# A 71-residue minibinder against a Streptomyces DUF1795 domain-containing protein

Target sequence, possibly one domain of the full protein: MDDARPRVSESAAHDARPLKGRPRVSDAVAGISYGIPEGWTAGDEEGLIPGFTSSVTRRMDAEGGSIVLAGKGEAVTRDQLRARAESAARSNAEFFYPDGTSRVEQSRAVEVGGRPAHTVVLRTTDKETGGEGHLRLTLVSVDDSRSAFLLGVVHPAGTEEAREADAVVESAGLL

Starting binder sequence: EVRRERVKVPLLVYDDETGRLRFVFVDIVVEEDDDGRVRVEILSVSGDIDDDSIQRRLERTLDFLVKFLFN

Predicted structure:
């Protein structure tokens, strides 16, 4: 007669995400969810750039701001993740910081909900002000038919809002 | 053939009055004509930054914006 053996739950290990207990965005188009930090607001999904499916923002009083955008993409294999994530991060850095520069601070394989993923962190520099920004992109192989991304962009870098944006991206889970 | 898309775009915009960058959302129409020329029309802005500043900012990213929209 076998007794129950649930000493440790695998779901608890998968649920060690930041922003526990916070409301979450459920992005069914991208196939992911992510947490909403206190003081952040989920955006209106209507009319976003194609491929972007949801967002959360934190308004800053006098300068900059903080946004995390989610979206979907084509299926990606484990071998493609790094190149695709780095390309996407660099393209978005060029968009948010025209004529600016960026430097890779981190590029590493991670997991989201047990699925292969890749995170890229860039330090960006604005041409006009010389001010620096923080850009983090995580690309996730959601299933065999699609990928999802979370893109955090925070200006200026090195702020509590940058850590909060990182927490949003790191809170990603599969739907 | 002319391509025309309405989108809401997040931007970092240099605010001349404060000398700082600010995030705004801008509701725009992007149009590409038969010659490959791109025009942008601003419909609304989420902040109190003037349309001329937004227009100049959008013009600096036209190539990237077309890539995001028209692939």
């Amino acid at each position: 007669m076998d007794d129950a053996r649930p000493r440790v739950s695998e779901s608890a290990a998968h649920d060690a995400r930041p922003l526990k207990g916070r409301p979450r965005v459920s992005d069914a188009v991208a196939g992911i969810s992510y947490g909403i930090p206190e003081g952040w607001t989920a955006g209106d999904e209507e009319g976003l750039i194609p491929g972007f499916t949801s967002s959360v923002t934190r308004r800053m009083d006098a300068e900059g701001g903080s946004i995390v955008l989610a979206g979907k993409g084509e299926a990606v294999t484990r071998d493609q993740l790094r190149a695709r994530a780095e390309s996407a991060a660099r393209s978005n850095a060029e968009f948010f910081y025209p004529d600016g520069t960026s430097r890779v601070e981190q590029s590493r394989a991670v997991e989201v909900g047990g699925r292969p993923a890749h995170t890229v962190v860039l330090r960006t520099t604005d041409k006009e002000t010389g001010g620096e920004g923080h850009l983090r992109l995580t690309l996730v192989s959601v299933d065999d038919s699609r990928s999802a991304f979370l893109l955090g962009v925070v200006h200026p870098a090195g702020t509590e809002e940058a850590r909060e944006a990182d927490a949003v991206v790191e809170s990603a889970g599969l739907l | 053939e002319v391509r025309r898309e309405r989108v809401k775009v997040p931007l970092l915009v240099y605010d001349d009055e404060t000398g700082r960058l600010r995030f705004v959302f801008v509701d725009i129409v992007v149009e590409e004509d038969d010659d490959g020329r791109v025009r942008v029309e601003i419909l609304s802005v989420s902040g109190d930054i003037d349309d001329d500043s937004i227009q100049r900012r959008l013009e600096r990213t036209l190539d990237f914006l077309v890539k995001f929209l028209f692939n």

The site on the target combined strand residues such as T57, I67, V153 and H155, a helical stretch bearing F95 and F96, and several loops. One loop presented the hydrophobic I49 and P50, while others carried the acidic E63, D99 and E128. The starting binder met this surface with two strands and a helix.

All structures and effects described here were predicted by computation and assessed at the interface; none was measured. Each round added mutations to the incumbent, the best design up to that point, and was judged against it.

## The first strand and its partners

Round 1 introduced V7M, L21S, R57L and T61S, and predicted affinity decreased. Binder L21 had rested against target Y97, D126 and H155 and shared a backbone hydrogen bond with G64, but serine kept only the H155 contact. Leucine at binder position 57 still touched target P98, without arginine's hydrogen bonds to the backbone of F95 and F96. Binder S61 lost target P98, whereas M7 gained I49 and P50. The losses probably outweighed the gains, though no single mutation could be blamed.

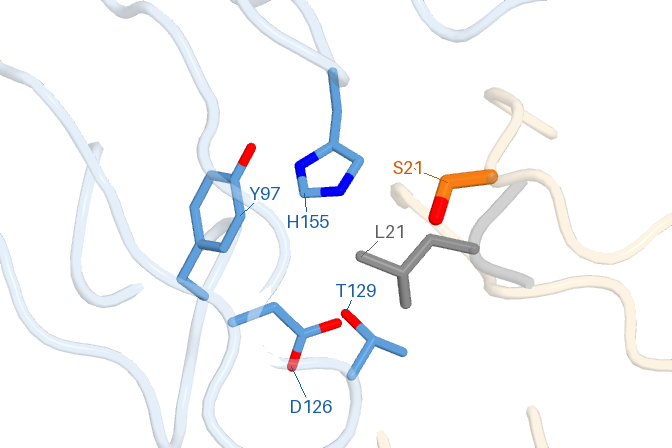
L21S, with the old side chain in gray, the new one in orange, and target Y97, D126, T129 and H155 in blue. In every panel, a dashed line is a polar contact in that particular model; a bond that most other predictions lack is treated as absent in the text.

With V7L, V9D and R60K in round 2, predicted affinity fell sharply. The binder shifted on the target, and none of the three new residues held a steady contact. Binder V9 had lain against target I49 and F95, so aspartate put a charge where a hydrophobic group had been, a plausible cause of the disruption. The salt bridges from binder position 60 to target D99 and E128 also vanished, perhaps as a consequence of the shift.

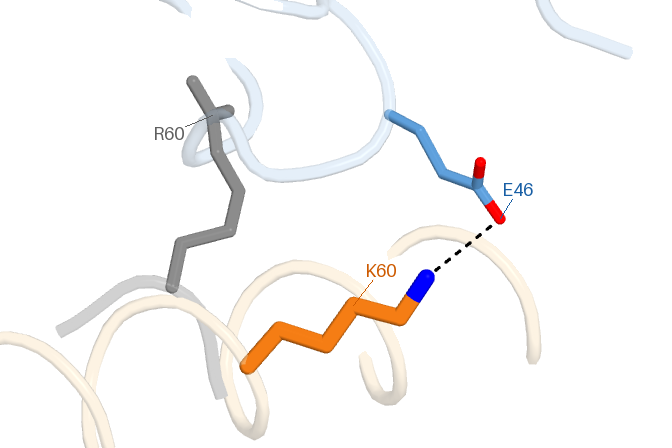
R60K near target E46, with the old binder superimposed on the new pose.

Round 3 made the single mutation K8R, which increased predicted affinity. Binder position 8 kept its backbone hydrogen bond with target G47, while lysine's bond to the backbone of D44 was not seen with arginine in this model. Both side chains are positive, which suits an acidic loop, and the contacts did not explain the gain. This design became the incumbent.

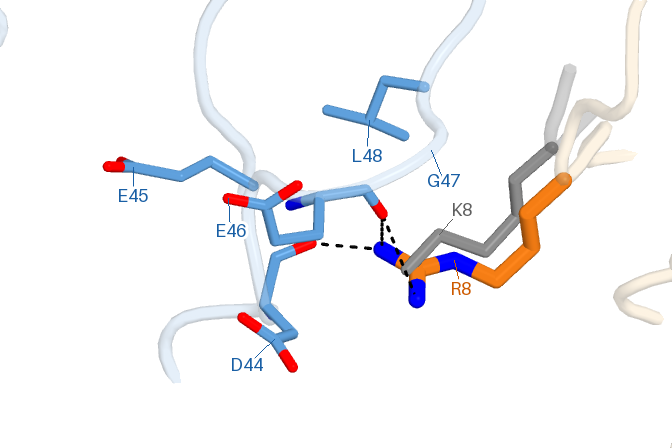
K8R beside the target segment from D44 to L48.

L12Y, Y14I, R22V and R60H followed in round 4 and lowered predicted affinity. Binder Y12 kept leucine's contacts with target F96, Y97 and H155, reached further, and hydrogen-bonded to the backbone of G65, V153 and H155. However, nearby binder F23 lost target F96 and V153, suggesting that the two rings competed for space. Binder H60 lacked the salt bridges to target D99 and E128, as expected of a shorter, mostly neutral side chain. Binder I14 preserved the contacts with target E128 and T129, and V22 only grazed A62 and G64.

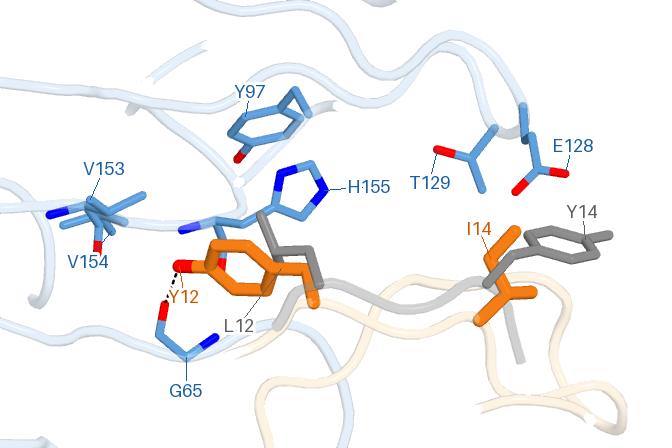
L12Y and Y14I among target G65, Y97, E128, T129, V153 and H155.

## The hydrophobic face of the sheet and helix

In round 5, F25W, R60K, T61V and F68W together raised predicted affinity. Binder W25 added target L48 to phenylalanine's contacts with T57, M60 and I67. On the binder helix, V61 touched target P98 as well as F95, and W68 touched F95 as well as I49. Binder K60 retained a salt bridge to target D99, though not to E128, so lysine here did not by itself force the disruption of round 2. Broader hydrophobic burial was a likely source of the gain, but the contributions could not be separated. All four mutations were carried forward.

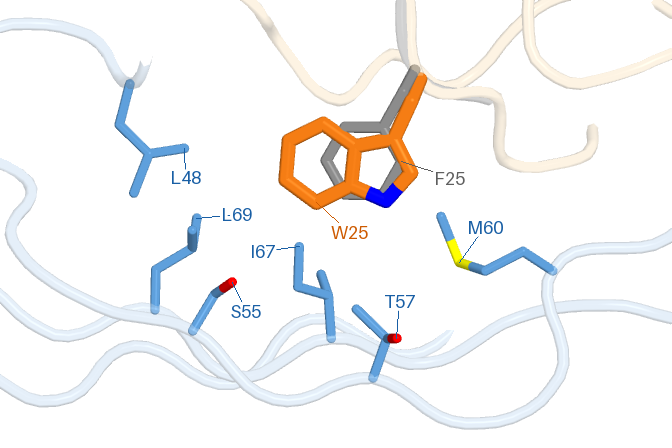
F25W with target L48, S55, T57, M60, I67 and L69.

Round 6 tested L65A alone and produced a large decrease in predicted affinity. Binder L65 had only brushed target I49 and F95, and alanine made no steady contact. Elsewhere, binder W25 lost target T57. So large an effect from so light a contact suggested that leucine also supported the binder's own packing, holding its helix and sheet in position.

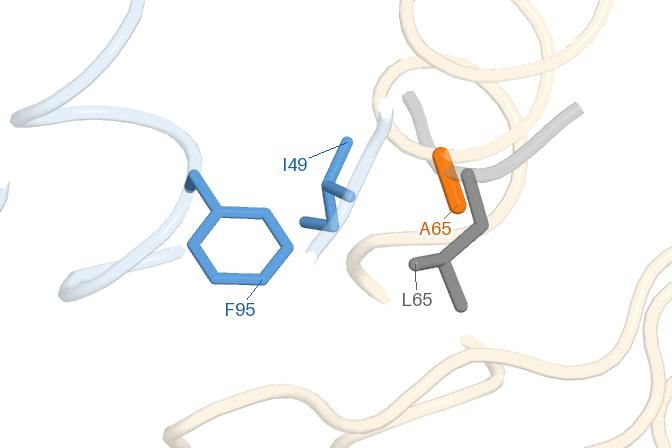
L65A near target I49 and F95.

Predicted affinity also dropped steeply in round 7, which combined R6S, V7D and F23Y. Binder F23 had occupied a largely nonpolar pocket formed by target M60, G65, I67, F96 and V153. Tyrosine kept most of that packing but exchanged the contact with V153 for a hydrogen bond to its backbone. Binder D7 brought a carboxylate against target I49, and S6 lost arginine's faint contact with G47. Removing water from either the hydroxyl or the carboxylate could have been costly.

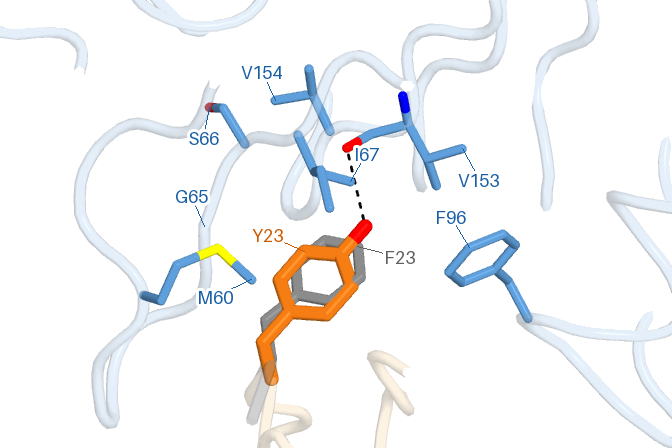
F23Y among target M60, G65, S66, I67, F96, V153 and V154.

Round 8 brought R20Q, W25R and L65D, and predicted affinity decreased greatly. Binder Q20 still touched target E63 but could not form arginine's salt bridge. Where binder W25 had covered target L48, T57, M60 and I67, arginine merely skimmed S55, T57 and I67. Binder D65 had no steady partner on the target. Replacing two hydrophobic residues with charged ones probably weakened the nonpolar face, consistent with the sensitivity of position 65 in round 6.

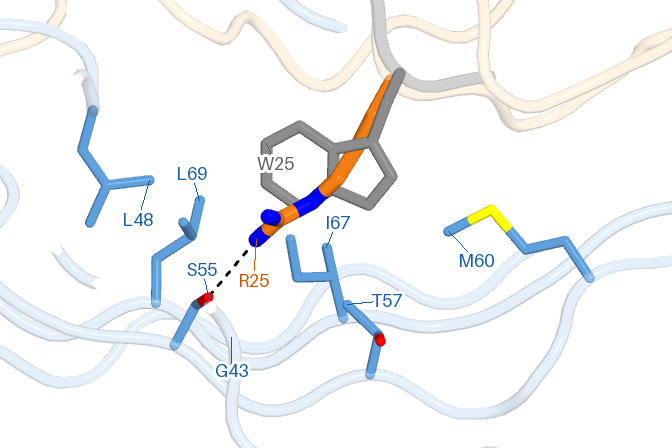
W25R with target L48, S55, T57, M60, I67 and L69.

## Along the first strand

P10Y, in round 9, left predicted affinity about the same. Binder P10 had touched target I67 and F96, whereas tyrosine reached T57, M60, I67 and L69. At the same time, binder W25 lost target L48, T57 and M60. The new ring appeared to take over surface that tryptophan had already covered, for no net benefit. The incumbent kept its proline.

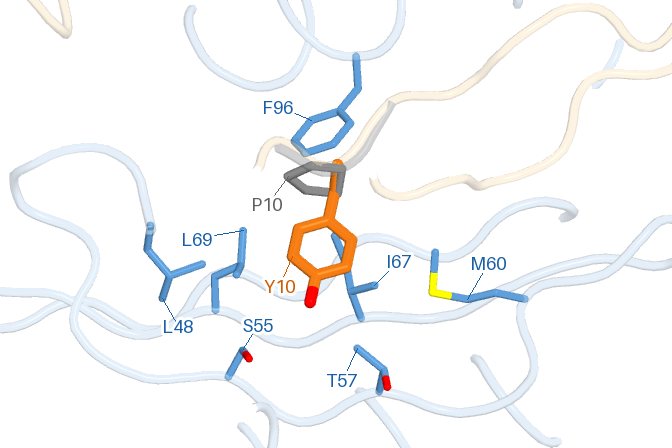
P10Y with target L48, T57, M60, I67, L69 and F96.

Round 10 made L12V, and the decrease in predicted affinity was large. Binder V12 still touched target F96 and Y97 but no longer reached H155. Valine is one carbon shorter than leucine and branches closer to the backbone, so it probably left a gap. Together with the tyrosine variant of round 4, this suggested a space closely matched to leucine.

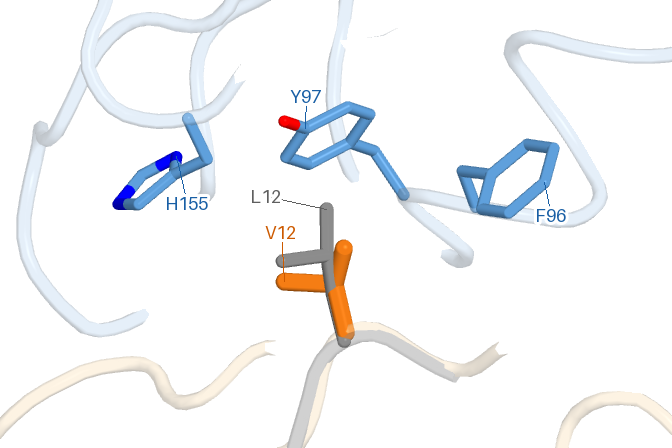
L12V against target F96, Y97 and H155.

The reversion R8K in round 11 had no appreciable effect on predicted affinity. In this comparison, both residues at binder position 8 hydrogen-bonded to the backbone of target D44 and paired with the backbone of G47. Arginine stayed, but its advantage in round 3 now looked uncertain or dependent on the rest of the design.

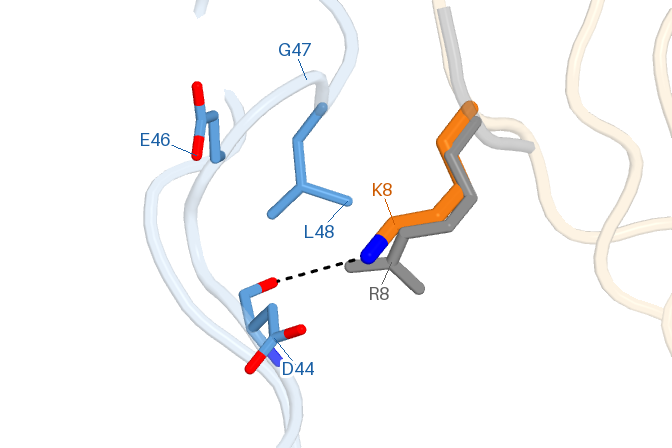
R8K beside target D44, E46, G47 and L48.

## The helix and the second strand

Predicted affinity decreased when round 12 introduced L65W. Binder W65 packed against target I49 and F95, which leucine had only grazed, so the contacts alone did not account for the result. The bulky ring may have crowded its neighbours within the binder. Alanine, aspartate and tryptophan had now all appeared here in poorer designs, pointing to a preference for a medium-sized hydrophobic residue.

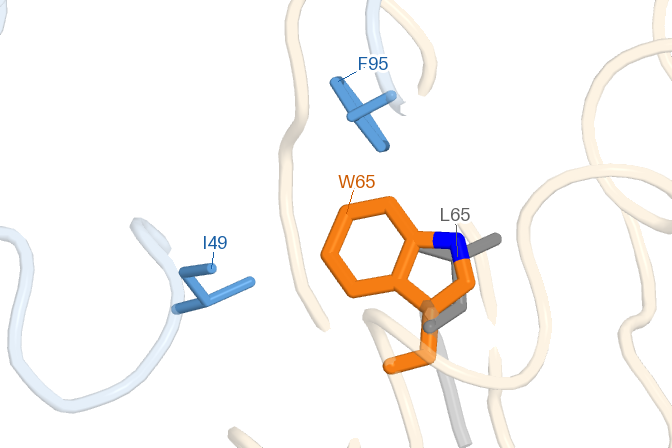
L65W next to target I49 and F95.

Round 13 combined G19S, R20M and F23H, which reduced predicted affinity. Binder H23 kept phenylalanine's contacts, added target S66 and hydrogen-bonded to the backbone of V153. As with tyrosine, that bond may not have repaid the burial of a polar group. Binder M20 touched target E63 without the former salt bridge, offering a second explanation. Binder S19, like glycine, hardly met target T129.

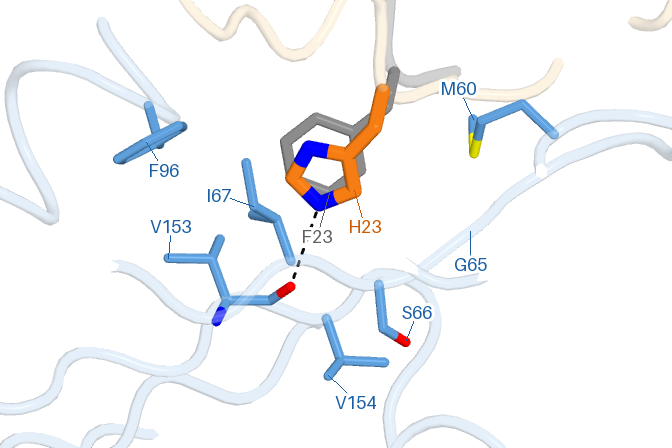
F23H among target M60, G65, S66, I67, F96, V153 and V154.

R22M, R57K and L69I were made in round 14, and predicted affinity increased. Binder M22 kept target A62 but gave up arginine's contact with D61 and hydrogen bond to the backbone of M60. Binder K57, like arginine, bonded to the backbone of target F96 and lay against P98, while I69 touched I49 instead of P50. Nearby, backbone hydrogen bonds formed from binder L21 to target G64 and from binder F23 to target D61. Better seating of the second strand may have contributed, although no mutation was isolated. All three entered the incumbent.

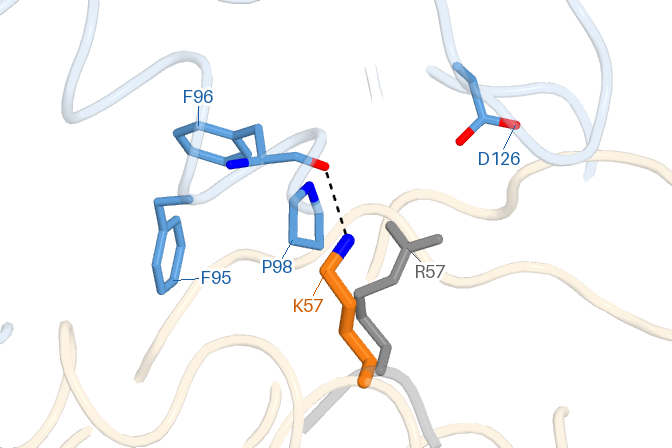
R57K with target F95, F96, P98 and D126.

In round 15, I69W caused a decrease in predicted affinity. Binder W69 added target F52 and F95 to isoleucine's contact with I49, but binder R8 lost its hydrogen bond to the backbone of target D44. The large ring may have disturbed the fit in a region already served by binder W68.

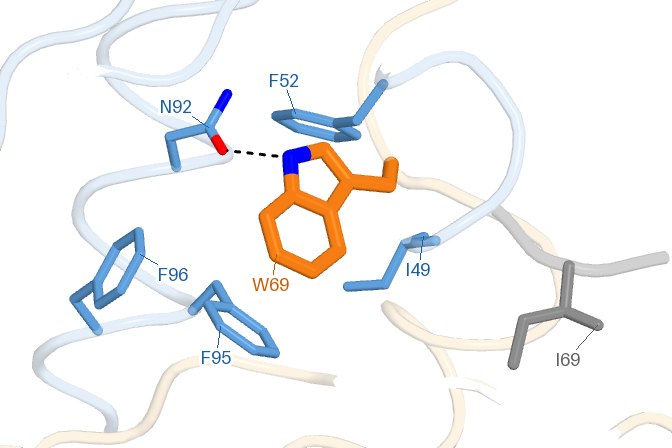
I69W near target I49, F52, N92, F95 and F96, with the old binder superimposed on the new pose.

Round 16 tested M22R, I54V and F64H, leaving predicted affinity essentially unchanged. Binder H64 kept phenylalanine's packing against target E94 and F95 and formed hydrogen bonds with S91. Binder R22 regained target D61, but the backbone bonds made by binder L21 and F23 disappeared. Neither residue at binder position 54 made steady contact with the target. Gains and losses may have cancelled, and the incumbent was retained.

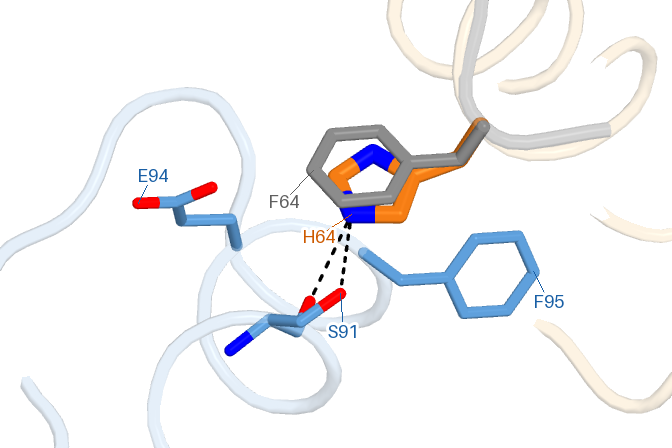
F64H beside target S91, E94 and F95.

## The resulting complex

The best design came from round 14 and carried K8R, R22M, F25W, R57K, R60K, T61V, F68W and L69I. Its predicted affinity was far higher than that of the starting binder, and its interface was modelled with confidence.

Final binder sequence: EVRRERVRVPLLVYDDETGRLMFVWVDIVVEEDDDGRVRVEILSVSGDIDDDSIQRKLEKVLDFLVKWIFN

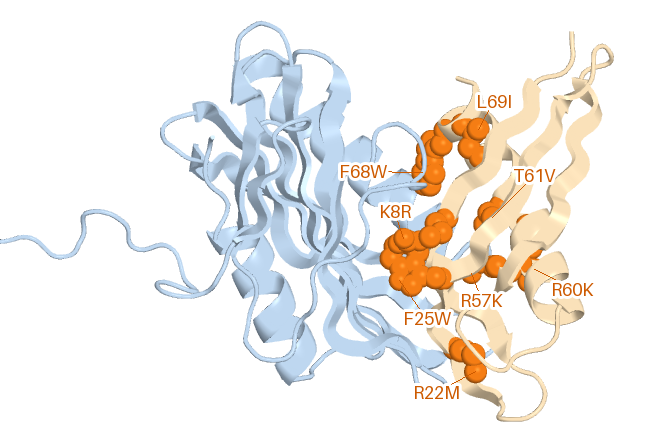
The whole final complex, with the target in pale blue, the binder in pale orange, and side chains that differed from the start as orange spheres.

## What the target wants from a binder

The predictions favored a continuous hydrophobic face over target I49, I67, F95 and F96. The clearest requirements, from single mutations, were leucine at binder positions 12 and 65 and isoleucine rather than tryptophan at 69. Grouped mutations gave weaker support for phenylalanine at 23, tryptophan at 25 and 68, valine at 9 and 61, and leucine at 21.

Around that face, the predictions favored positive binder residues: position 8 by the target's D44 loop, 20 near E63, 57 at the backbone of F96, and 60 beside D99 and E128. Backbone pairing with target G47, D61 and G64 completed the modelled interface, and binder positions 10 and 64 tolerated some change.

The changes to avoid, by these predictions, were charges on the hydrophobic face, polar rings at binder position 23, and smaller side chains at 12 or 65. Extra bulk was no reliable remedy, since large rings at 12, 65 and 69 made more contact with the target in designs whose predicted affinity decreased.